Substitutions in an antibody Fv against ribosomal protein uL22

The target is bacterial large ribosomal subunit protein uL22.

Target sequence: MSEKVRALHKNSNISPQKAGLMADAIRGLNVDRAIAVLALSPTKSARLYEKVLKSAIANAEQNHGLDVDALFVSEAKADAGMTLKRFRPKGMGRMRKRFHRHSHLTVSVSERG

Starting Fv, numbered sequentially along each chain: VH: QVQLQESGPGLVKPSETLSLTCTVSGFSVSRASWHWVRQAPGKGLEWLGVIYSNGRTDYNTPFTSRLTISVDTSKNQFSLKLSSVTAADTAVYYCAREHIGILDHWGQGTLVTVSS VL: EIVLTQSPDFQSVTPKEKVTITCRASQSVEVFLHWYQQKPDQSPKLLIKHAKVLLSGIPSRFSGSGSGTDFTLTINSLEAEDAATYYCQQNDSLPWTFGQGTKLEIK

Every structure and binding outcome here comes from computation, not measurement.

The first mutant is heavy G101I + light V31I. Heavy G101 hydrogen-bonds to target D69 through its backbone, and light V31 rests against target A36 and L40. This binder is expected to bind far less avidly than the starting design, which remains the running best. It has no reliable modelled placement, so neither isoleucine can be singled out.

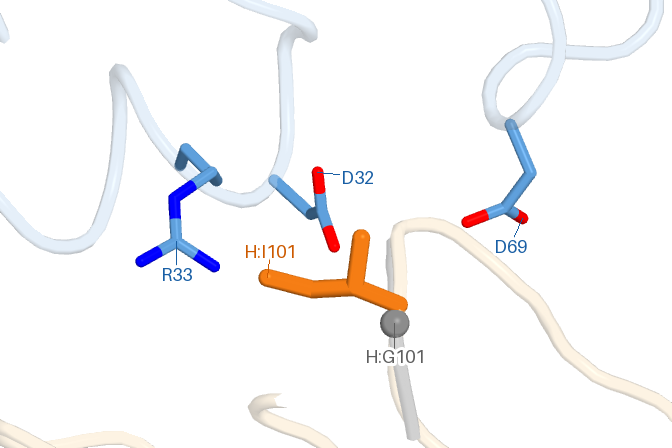
Heavy G101I overlaid on the earlier pose, with the old residue gray, the new one orange, and target D32, R33 and D69 blue. These views use one predicted model apiece and draw its polar contacts as dashes; the discussion ignores those that don't recur across predictions.

Heavy R31K + G101I pairs the same isoleucine with a CDR-H1 substitution. Heavy R31 lies against target G65 and hydrogen-bonds to its backbone. Versus the running best, this is predicted to be much the weaker binder. Its pose is uncertain, and although lysine conserves the charge, either substitution could be responsible.

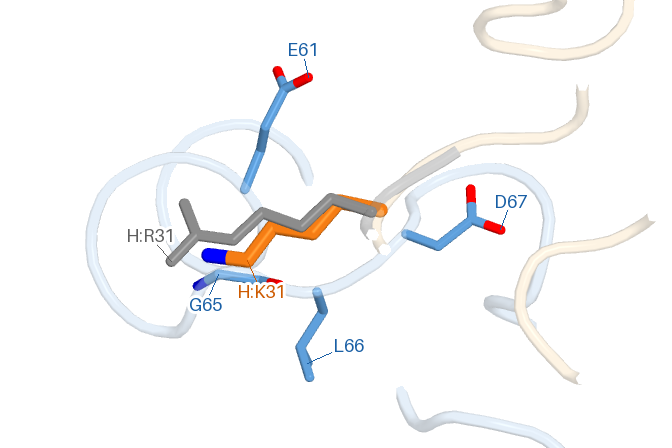
Heavy R31K overlaid on the earlier pose, near target E61, G65, L66 and D67.

Heavy S33N changes a CDR-H1 serine that grazes target D67 and D69. Basically, it pushes predicted binding sharply downward. No dependable pose emerges, but the larger asparagine may not fit beside the two aspartates.

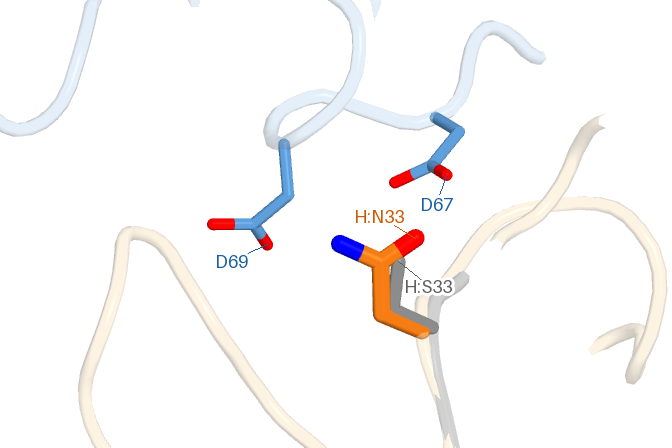
Heavy S33N overlaid on the earlier pose, beside target D67 and D69.

Next is heavy F27Y + light F32L. Heavy F27 only brushes target E61, while light F32, in CDR-L1, leans on the helix carrying target R33 and A36. Once both substitutions are made, the modelled interaction is badly undermined, with no settled orientation. Leucine may cover that helix less well than a flat ring, though the new tyrosine could also matter.

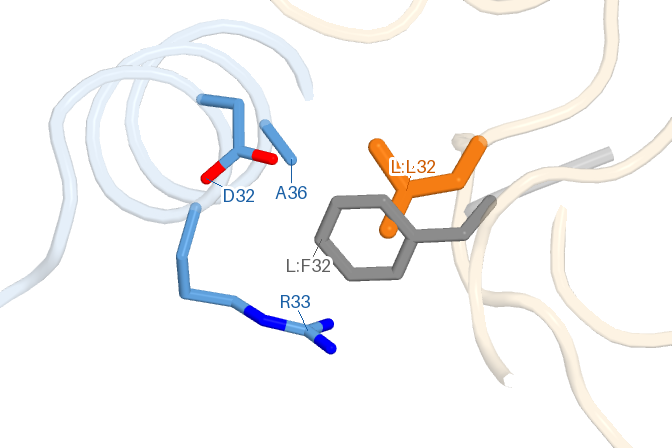
Light F32L with target D32, R33 and A36.

Heavy G101S + light F32I replaces the CDR-H3 glycine bonded to target D69 and the ring over target R33 and A36. The prediction is that this binder may well bind far less avidly. Its contacts are unresolved, and losing either the ring or glycine's backbone freedom is a plausible cause.

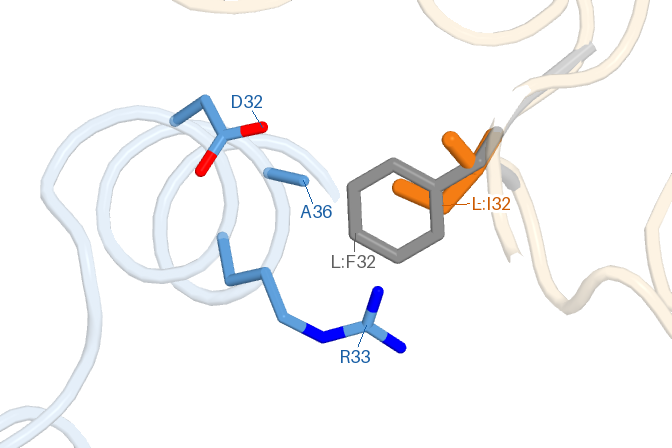
Light F32I superimposed on the earlier pose, with target D32, R33 and A36.

Heavy R31L + H99Y changes the arginine at target G65 and a CDR-H3 histidine that hydrogen-bonds to target E61 and touches V68. By the model's reckoning, this is a much weaker binder than the running best, with no convincing placement. Leucine's side chain cannot hydrogen-bond, and tyrosine may be too long to stand in for histidine.

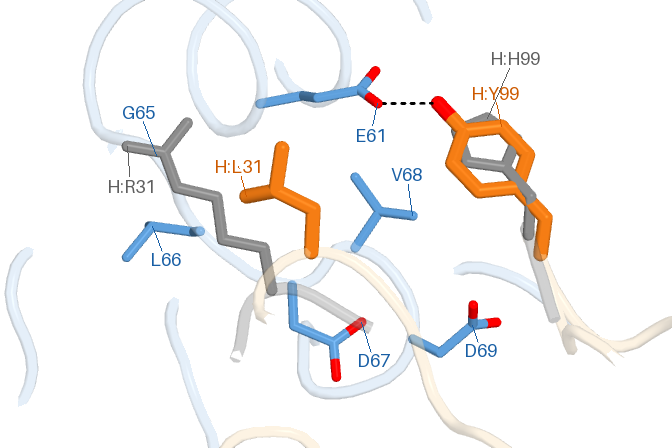
Heavy R31L + H99Y with target E61 and G65 through D69.

Light F32H + N91R alters the ring over target R33 and A36, plus a CDR-L3 asparagine that skims target D32. This mutant is expected to bind far less avidly than the running best. Its pose is unclear, but histidine offers less hydrophobic surface, and the new arginine might repel target R33.

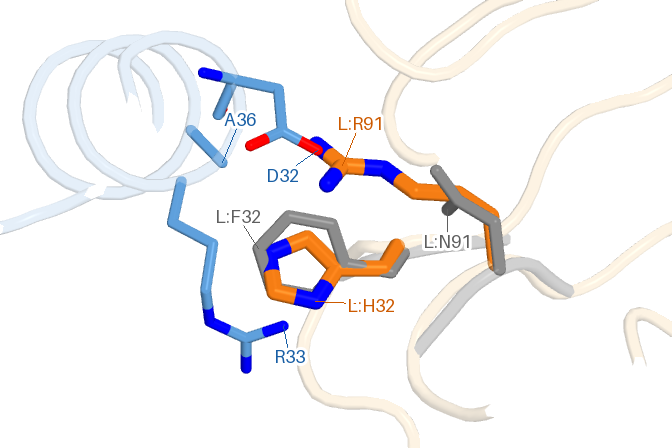
Light F32H + N91R overlaid on the earlier pose, with target D32, R33 and A36.

Heavy R31Y + light H50G replaces the arginine at target G65 and a CDR-L2 histidine in marginal contact with target I35. Versus the running best, it is computed to be the weaker binder by a wide margin. Without a trustworthy pose, the contacts cannot say why.

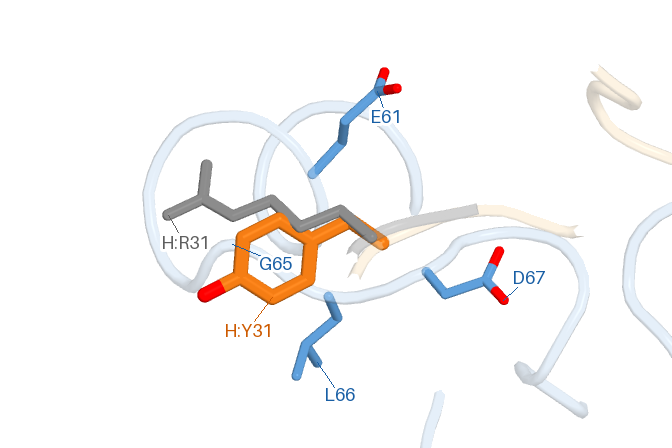
Heavy R31Y superimposed on the earlier pose, near target E61, G65, L66 and D67.

Heavy R31S + A32N changes the same arginine and its neighbour, which just reaches target D67. The pair pushes predicted binding steeply downward and leaves the placement uncertain. Serine may fall short of target G65, or asparagine may crowd the loop. The starting design is still the running best.

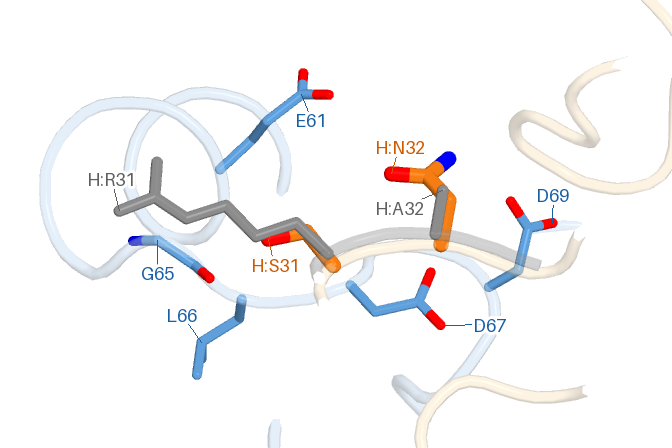
Heavy R31S + A32N overlaid on the earlier pose, near target E61, G65, D67 and D69.

In light K52R + D92N, the CDR-L2 lysine has no steady target contact, and the CDR-L3 aspartate forms a salt bridge with target R33. Once these are made, the modelled interaction is strengthened, and both carry forward into the running best. Light R52 now touches target L40, while light N92 hydrogen-bonds to target R33 through both backbone and side chain. Either could explain the gain. Giving up the salt bridge may be affordable because light E30 also pairs with that arginine.

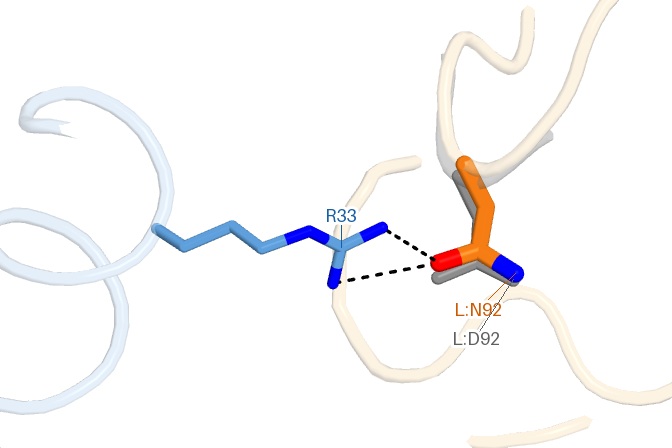
Light D92N beside target R33.

Heavy G101R replaces the glycine whose backbone bonds to target D69. Going by the prediction, this binder may well bind more avidly, and it becomes the running best. The arginine keeps the backbone bond, lies against target D32 and forms a salt bridge with it. So glycine is not essential here. The likely benefit is a long, flexible side chain delivering positive charge to an acidic patch, something isoleucine and serine cannot do.

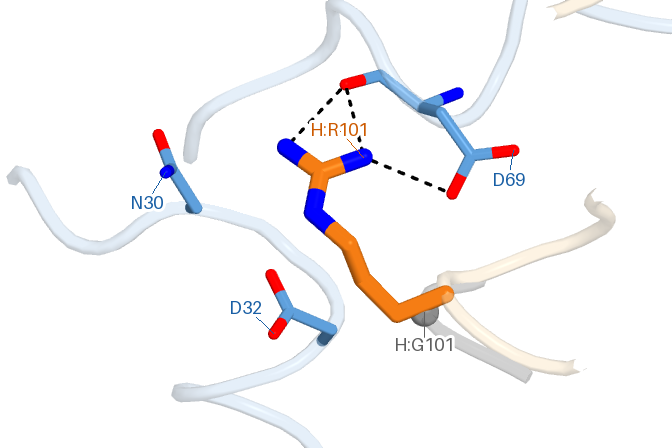
Heavy G101R with target N30, D32 and D69.

In heavy S30N + E98S, the serine has no lasting target contact, and the CDR-H3 glutamate sits against target D69, which is also negative. By the model's reckoning, this is a stronger binder than the running best, and both substitutions are kept. Heavy S98 hydrogen-bonds to target D69, and heavy S33 now bonds to target D67 and touches D69. Heavy N30 still makes no steady contact, so trading repulsion for a hydrogen bond is the likelier cause, though it is not tested alone.

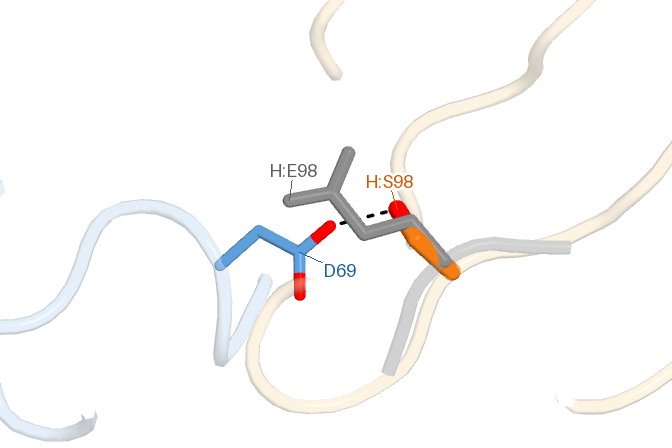
Heavy E98S beside target D69.

Heavy S98T + R101K changes the serine bonded to target D69 and the arginine that salt-bridges target D32 while touching both aspartates. Basically, the pair pushes predicted binding upward, making this the running best. Threonine and lysine keep the same contacts, including the backbone bond to target D69, so the contacts do not explain the gain.

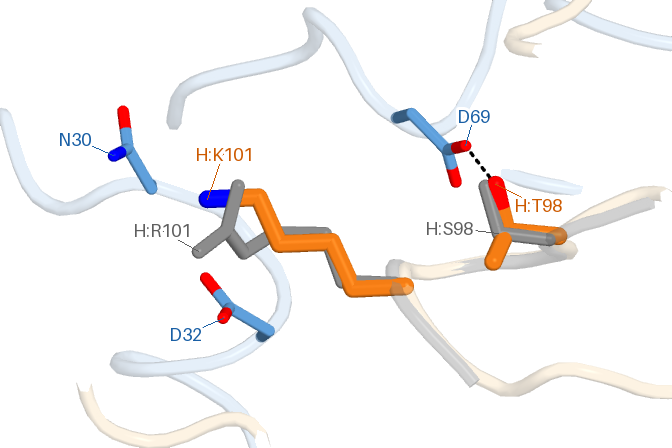
Heavy S98T + R101K with target N30, D32 and D69.

Light N92Q lengthens the residue that holds target R33 through both backbone and side chain. This binder is expected to bind about as avidly as the running best, which keeps its asparagine. Glutamine retains the side-chain hydrogen bond but loses the backbone one, suggesting that the latter is dispensable here.

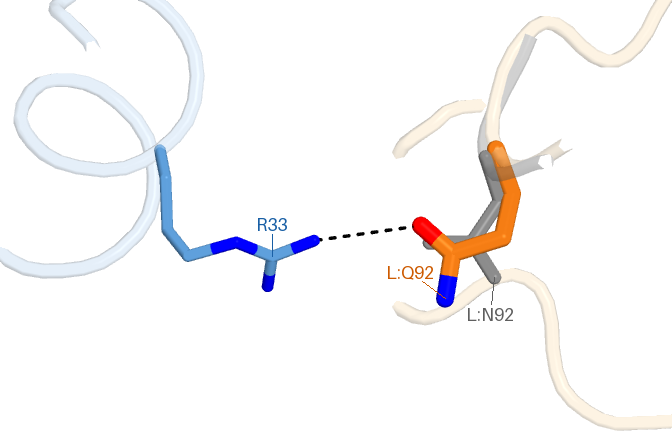
Light N92Q beside target R33.

Heavy S33A + K101I replaces a serine now hydrogen-bonded to target D67 and D69, and the lysine paired with target D32. Versus the running best, this is predicted to be a far weaker binder, and it is dropped. No reliable pose is found. Removing a hydroxyl and a positive charge probably leaves the aspartates short of partners. All three mutants with heavy I101 fare badly, but each carries a second substitution.

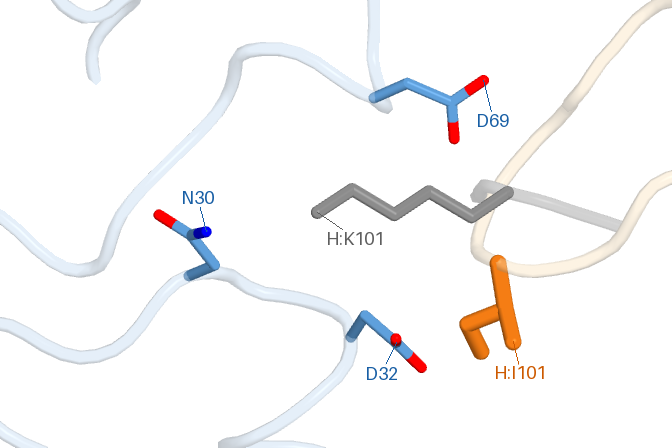
Heavy K101I with target N30, D32 and D69.

Heavy R31M + light N92Q changes the arginine, which now simply rests on target G65, and the asparagine bonded to target R33. Together they push predicted binding downward, and neither is kept. Methionine still touches target G65, and glutamine still bonds to target R33. Since light N92Q alone is roughly neutral, methionine is the likely cause, perhaps because positive charge helps near target E61 and D67.

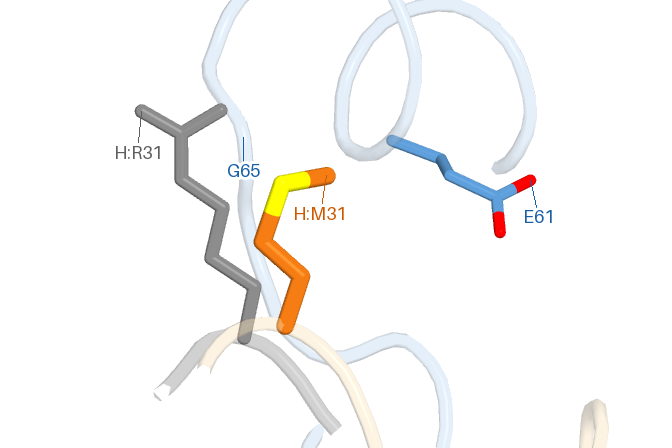
Heavy R31M with target E61 and G65.

The overall best design is heavy S30N + E98T + G101K with light K52R + D92N. It has a confidently modelled interface and is predicted to bind far better than the start.

Final Fv: VH: QVQLQESGPGLVKPSETLSLTCTVSGFSVNRASWHWVRQAPGKGLEWLGVIYSNGRTDYNTPFTSRLTISVDTSKNQFSLKLSSVTAADTAVYYCARTHIKILDHWGQGTLVTVSS VL: EIVLTQSPDFQSVTPKEKVTITCRASQSVEVFLHWYQQKPDQSPKLLIKHARVLLSGIPSRFSGSGSGTDFTLTINSLEAEDAATYYCQQNNSLPWTFGQGTKLEIK

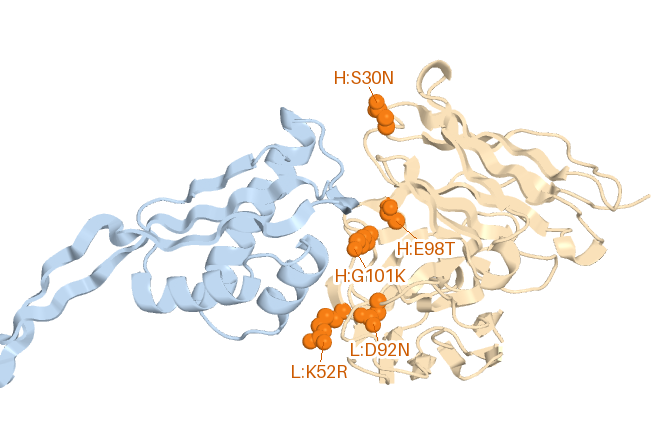
The final complex, with the target pale blue, the binder pale orange and side chains that differ from the start as orange spheres.

The predictions favor meeting target D32, D67 and D69 with positive charge and hydroxyls: lysine or arginine at heavy 101, threonine or serine at heavy 98, and serines at heavy 33 and 53. Alongside these, heavy H99 bonds to target E61, and heavy I100 supplies hydrophobic contact with target I35, I57 and V68. The backbones of heavy 100 and 101 both bond to target D69. Arginine remains the preferred residue at heavy 31, against target G65.

On the light chain, the favored arrangement meets target R33 with acidic light E30 and an amide at light 92, while light V31 covers target L40 and light F32 lies across target D32, R33 and A36.

The predictions argue against asparagine at heavy 33 and, less directly, against an acid at heavy 98, isoleucine at heavy 101, or replacing heavy R31 or light F32. Those less direct cautions all rest on paired substitutions.